User: What is the target, and where does the binder sit?

Model: It is a Toprim domain-containing protein from a Candidatus Aenigmatarchaeota archaeon. The site is a mostly helical surface with a hydrophobic center and charged edges. Every structure and binding effect here comes from computation, with no experimental measurement.

User: The binder is a 63-residue miniprotein.

Target sequence: MRRRGKGKTYSIEEHREELMEFLTELKSECVIVEGIKDKRALKIFGFSDVHVLNKKKGLFEFSSEFKGRVLVLTDFDPEGERIAKKLTELLLKVGCKVEREERNKLRRLFLKNKINTVESLRKIFTQKYKSI

Starting binder: QESLEEQARRLVEEAIRRIRESGLSPKAVRIRVSIIYNAYKAFLQADEEERRDILELLRELLQ

In silico complex, binder last:
Amino acid sequence: MRRRGKGKTYSIEEHREELMEFLTELKSECVIVEGIKDKRALKIFGFSDVHVLNKKKGLFEFSSEFKGRVLVLTDFDPEGERIAKKLTELLLKVGCKVEREERNKLRRLFLKNKINTVESLRKIFTQKYKSI
Amino acid sequence: QESLEEQARRLVEEAIRRIRESGLSPKAVRIRVSIIYNAYKAFLQADEEERRDILELLRELLQ
């Protein structure tokens, strides 16, 4: 329901719907995440090409295994952002197309939904329908 | 006794029915229904540990 002349009045539920919609648009992308719980969360949203960082490899060796378009979806905390920056540099060097605009939009949507980890997407799906 | 797959089908069907009756916009309903089907697809491809995790997620959705 609209109460103003321009723009949307955003509820918590509308931010959640926006995030879920964007995730379903991205589900066919090749995605890199930090851990297995992140991968499991994304599988619920239909992602089928999800790769977990291998801590036993250096980031360059890990990055060299990718081709084409890649979405770096590490957590939006300081460590996750540091990893994303380094991975992006390395993936570009090995010839990948890194989906930076998509990560930037996800960062904003995560912030609007008061989460900063990919694992927390499970909570976005299971939250009840009510505004606070 | 109900198998894990039978439980998943029952929970999926109930979740879809509840979302369709929720009063959400048609677009929001389509998105949520698609996510529920993706969860079921993930369940079918999962080992037992992940299957149980997905069942718990579906029960949380319905509580």
């Amino acid at each position: 329901m609209r109460r103003r002349g321009k723009g949307k009045t955003y509820s918590i539920e509308e931010h959640r719907e926006e995030l879920m919609e964007f995730l379903t648009e991205l589900k066919s992308e090749c995605v890199i995440v930090e851990g297995i719980k992140d991968k499991r969360a994304l599988k619920i949203f239909g992602f089928s090409d999800v790769h977990v960082l291998n801590k036993k490899k250096g980031l360059f060796e890990f990055s060299s295994e990718f081709k084409g378009r890649v979405l770096v979806l590490t957590d939006f905390d300081p460590e996750g952002e540091r990893i994303a920056k380094k991975l992006t540099e390395l993936l570009l060097k090995v010839g990948c197309k890194v989906e930076r605009e998509e990560r930037n939009k996800l960062r904003r949507l995560f912030l609007k939904n008061k989460i900063n980890t990919v694992e927390s997407l499970r909570k976005i799906f299971t939250q009840k329908y009510k505004s606070i | 006794q109900e198998s894990l797959e039978e439980q998943a089908r029952r929970l999926v069907e109930e979740a879809i029915r509840r979302i369709r009756e929720s009063g959400l916009s048609p677009k929001a309903v389509r998105i949520r229904v698609s996510i529920i089907y993706n969860a079921y697809k993930a369940f079918l491809q999962a080992d037992e540990e992940e299957r149980r995790d997905i069942l718990e997620l579906l029960r949380e959705l319905l509580q």

What about I19L+R32W? Binder I19 has no steady contact, while R32 pairs with target E17, touches M20, hydrogen-bonds to Y129 and lies near like-charged R16.

Model: Predicted affinity is much lower. L19 also makes no steady contact. W32 lies against target R16, M20 and F125 without the polar bonds, and binder I35 loses target T24 and I44. The bulky ring may disturb neighboring packing.

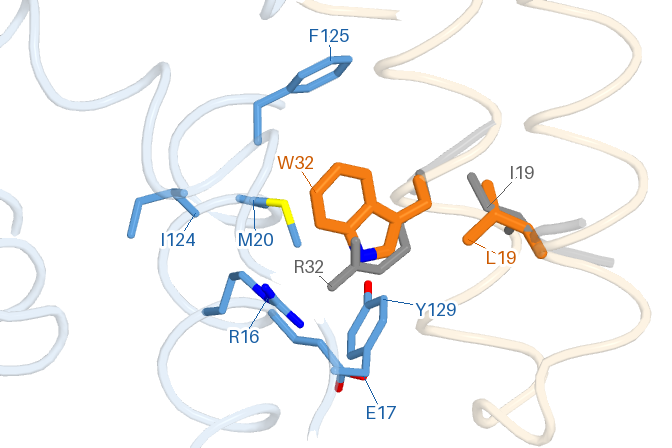
I19L+R32W near target E17, M20 and F125, with old side chains gray, new ones orange and target residues blue. These views use one predicted model apiece and draw its polar contacts as dashes; the text counts only contacts that most of the models share.

User: And K27E+I31V? Binder K27 forms a salt bridge with target E21, and I31 rests on target M20 and E21.

Model: Predicted affinity is about the same, so the starting binder stays. V31 keeps both partners, while E27 now faces a like charge. That salt bridge appears dispensable.

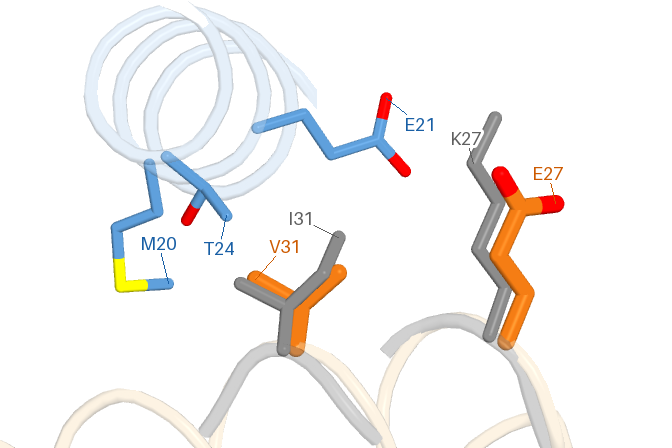
K27E+I31V beside target M20, E21 and T24.

User: In L24E+E50Q, binder L24 starts against target Y129, and E50 touches target R40 and pairs with K43. What happens?

Model: The calculation strongly disfavors it. E24 still meets Y129, but neutral Q50 keeps only R40, and binder R32 loses its polar bonds. Either the missing negative charge or an acid replacing leucine could be responsible.

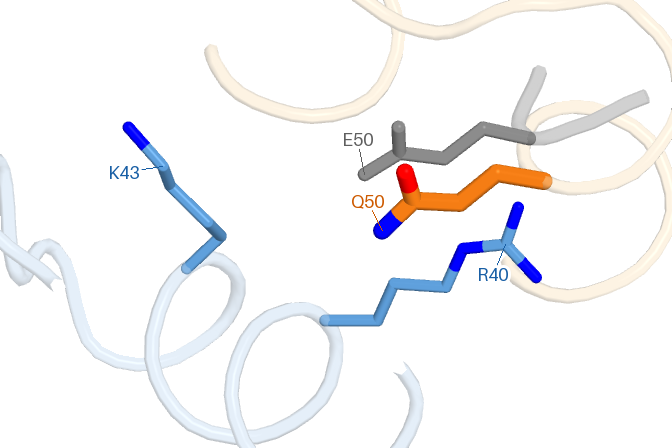
E50Q with target R40 and K43.

User: What about A39E+L61Q? Binder A39 sits against target I44, and L61 against target F125.

Model: Predicted affinity falls sharply. The binder shifts, with E39 still at I44 and Q61 leaving F125 for target T126 and Y129. A charge against hydrophobic I44 is probably costly, as may be the lost F125 contact.

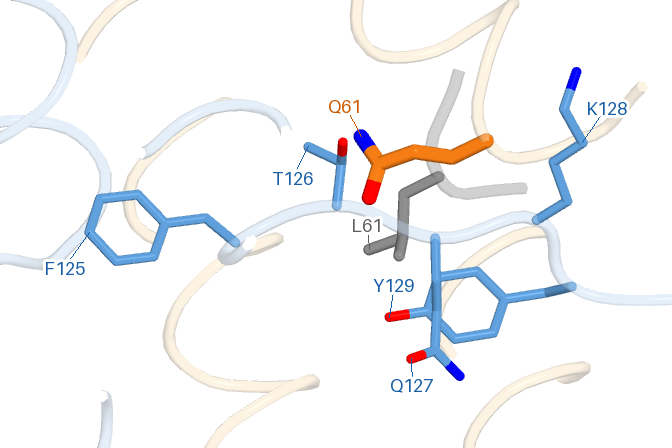
L61Q near target F125, T126 and Y129.

User: How does I35L+E50D fare? Binder I35 reaches target M20, T24, I44, F45 and F125, and E50 pairs with target K43.

Model: It is disfavored by the calculation. L35 loses T24 and I44, and the shorter D50 pairs with target R40 instead. Isoleucine's branching may fit the center better, though the switched salt bridge could also matter.

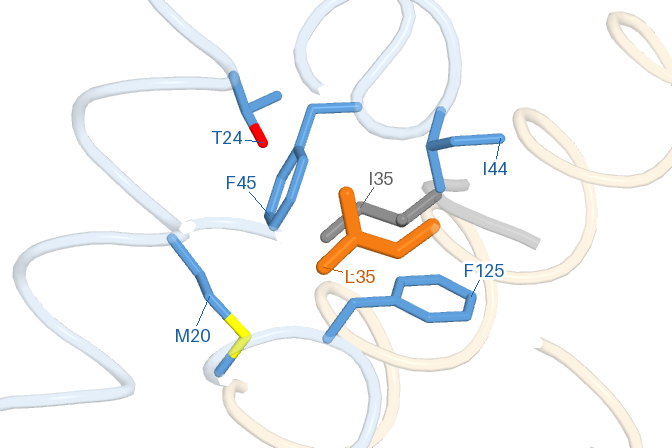
I35L among target M20, T24, I44, F45 and F125.

User: And R32F+E49D? Binder R32 bonds to target E17 and Y129, while E49 only grazes target R40.

Model: The calculation has no clear preference, and the starting binder remains. D49 has no steady partner, and F32 nestles against target M20, F125 and Y129. Hydrophobic packing may compensate for arginine's polar bonds.

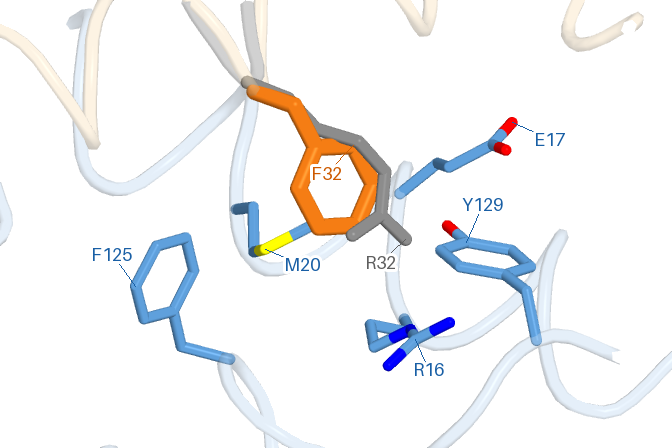
R32F near target E17, M20, F125 and Y129.

User: R32D+I35F changes that arginine along with binder I35, which spans the target's hydrophobic center. What is predicted?

Model: Much lower affinity is expected. D32 forms salt bridges with target R16 and K128, and F35 keeps all its partners except T24. However, binder A39 loses target I44, and binder L57 loses target F125. The larger ring may wedge the surfaces apart.

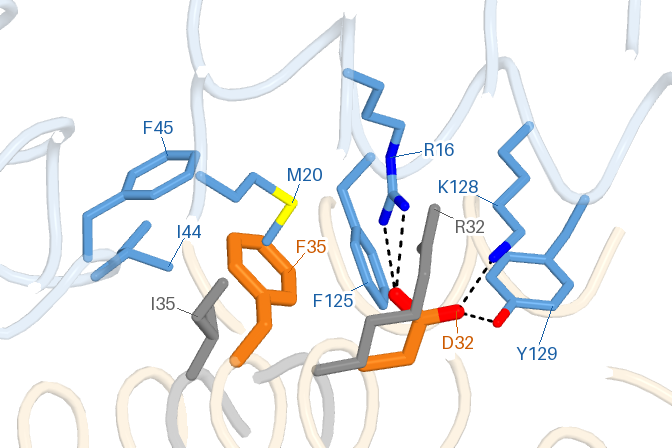
R32D+I35F with target R16, M20, F45, F125 and K128.

User: What about E50Q+L57E? Binder E50 pairs with target K43, and L57 lies across target I44, R122, F125 and T126.

Model: This variant is heavily disfavored by the calculation. The binder moves, and Q50 merely brushes K43. E57 pairs with R122 but leaves F125 and T126. One new salt bridge probably cannot replace both the old one and leucine's packing.

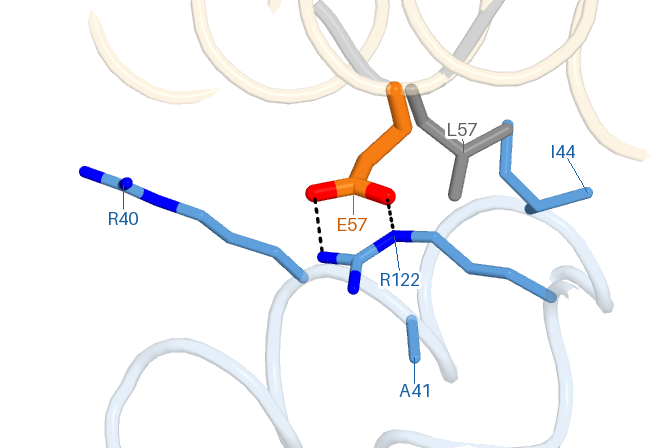
L57E near target R40, I44 and R122, with the old binder overlaid on the new pose.

User: And S34E+I36T? Binder S34 hardly reaches target T24, and I36 rests on target F125.

Model: Predicted affinity is higher, making this the best design so far. E34 lies against T24 and pairs with the target's K27, while T36 only skims F125. Binder N38 gains a hydrogen bond to target F45's backbone, and binder R32 pairs with target E13. Glutamate's reach and charge plausibly help, although neither substitution appears alone.

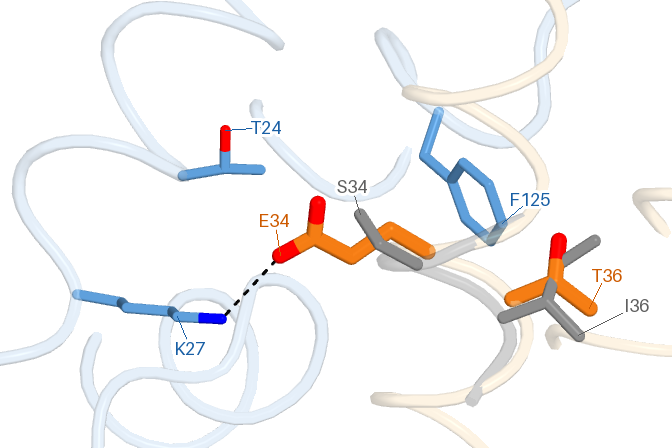
S34E+I36T with target T24, K27 and F125.

User: From that design, what does I31F+E50D do? Binder I31 touches target M20 and E21, and E50 still pairs with target K43.

Model: It lowers predicted affinity greatly. F31 keeps both partners and D50 again switches to target R40, while binder E34 and I35 lose target T24. Crowding by the ring may add to the cost of leaving K43.

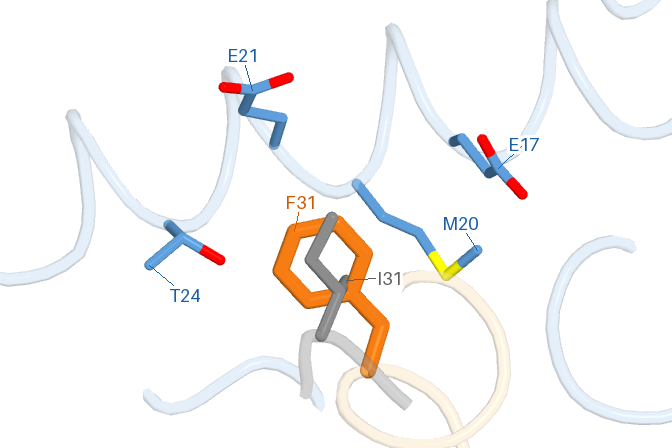
I31F beside target M20, E21 and T24.

User: And E50K+E60I? Besides binder E50, with its bridge to target K43, this changes E60, which touches target T126.

Model: The calculation disfavors it by a wide margin. K50 has no steady contact, and I60 only grazes target I44, R122 and T126. Target R40 and K43 likely repel the lysine.

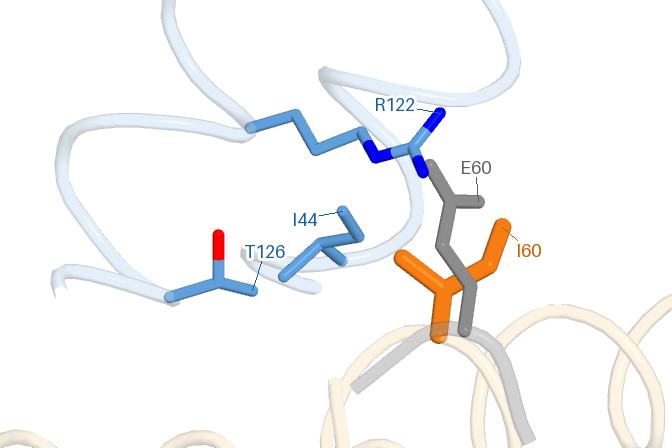
E60I near target I44, R122 and T126, with the old binder overlaid on the new pose.

User: What about R18N+N38Q? Binder R18 brushes target Y129, while N38 touches target F45 and G46 and bonds to F45's backbone.

Model: Predicted affinity is essentially unchanged, so the pair is not kept. N18 still brushes Y129, and Q38 keeps both neighbors without the hydrogen bond, suggesting that bond contributes little.

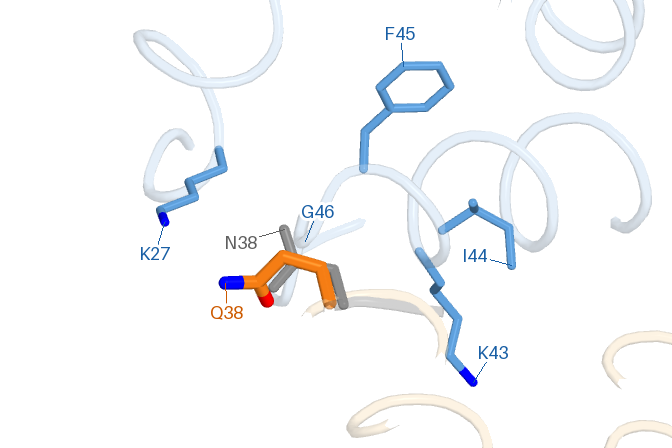
N38Q beside target F45 and G46.

User: How about S22Q+I31H? Binder S22 touches target Y129 and shares a backbone hydrogen bond with target I132, and I31 covers target M20 and E21.

Model: Predicted affinity ends up far lower. Q22 has no steady contact. H31 adds a hydrogen bond to target E17, but binder E34 and I35 lose target T24, as with F31. Rings may fit poorly here, though the lost S22 contacts could contribute.

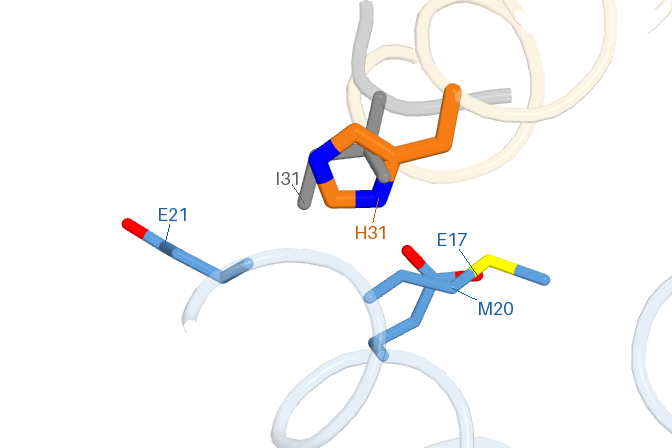
I31H with target E17, M20 and E21.

User: And N38S+Q63A? Binder N38 lies by target F45 and G46, and Q63 makes a backbone hydrogen bond to target K128.

Model: The calculation favors it, and it becomes the best design so far. S38 touches only F45, A63 keeps the backbone bond, and binder R32 loses target E13. The contacts do not explain the gain.

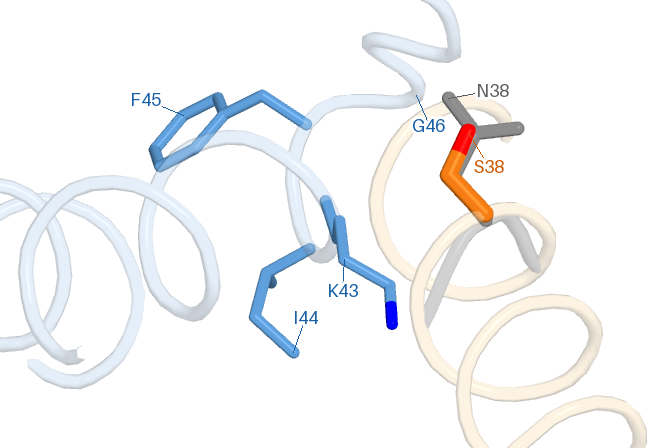
N38S near target I44, F45 and G46.

User: On that design, what about R32N+L61T? Binder R32 meets target E17, M20 and Y129, and L61 touches target F125 and T126.

Model: There is little difference in predicted affinity, and neither substitution is kept. N32 hydrogen-bonds to target R16 and Y129, and T61 holds both partners. Again, the E17 salt bridge seems replaceable.

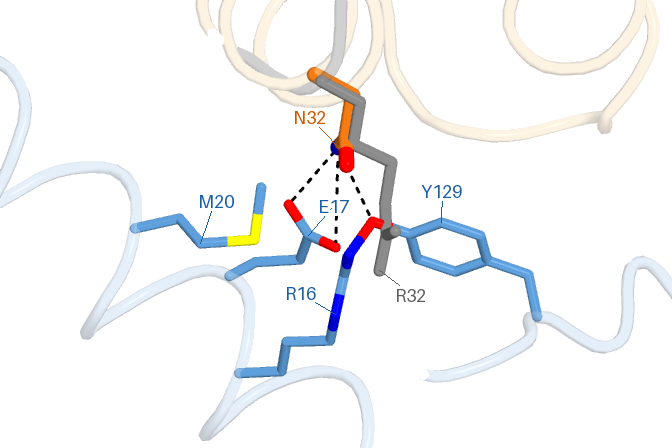
R32N with target R16, E17, M20 and Y129.

User: And R32Q+A39L? Binder R32 has those same contacts, while A39 touches target I44 and shares a backbone hydrogen bond with it.

Model: A large drop in affinity is predicted. Q32 touches target M20 and K128. L39 loses the backbone bond, and binder A42 and I54 lose target K43 and I44, respectively. Leucine may be too large for this close approach, although Q32 could share the blame.

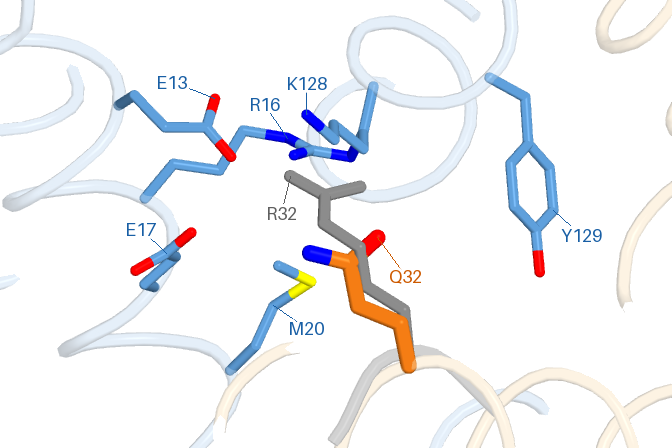
R32Q near target E17, M20, K128 and Y129.

User: Which design is best overall?

Model: The one carrying S34E+I36T+N38S+Q63A, with a confidently modelled interface and much higher predicted affinity than the start.

Final binder: QESLEEQARRLVEEAIRRIRESGLSPKAVRIRVEITYSAYKAFLQADEEERRDILELLRELLA

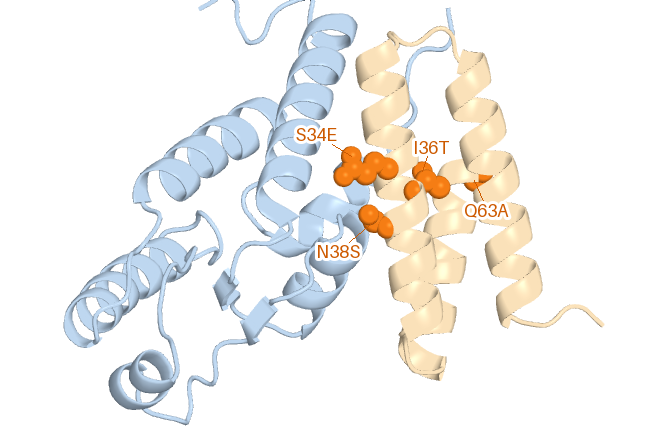
The final complex, with the target pale blue, the binder pale orange and substituted side chains as orange spheres.

User: What does this target want from a binder?

Model: The predictions favor aliphatic side chains over the target's hydrophobic center: binder I35 against M20, I44, F45 and F125, binder L57 against I44 and F125, and isoleucine or valine at 31. Alanine at 39 seems to let the backbone approach target I44.

Around the edge, they favor binder glutamates at 34 and 50, facing target K27 and K43. The best design also has threonine at 36, serine at 38 and alanine at 63. Binder position 32 accepts arginine, phenylalanine or asparagine, whereas variants with tryptophan, aspartate or glutamine there fare poorly.

The predictions argue against rings at 31 or 35, larger residues at 39, an acid at 57, and shortening, neutralizing or reversing the charge of E50. Because substitutions come in pairs, each single-position preference remains an inference.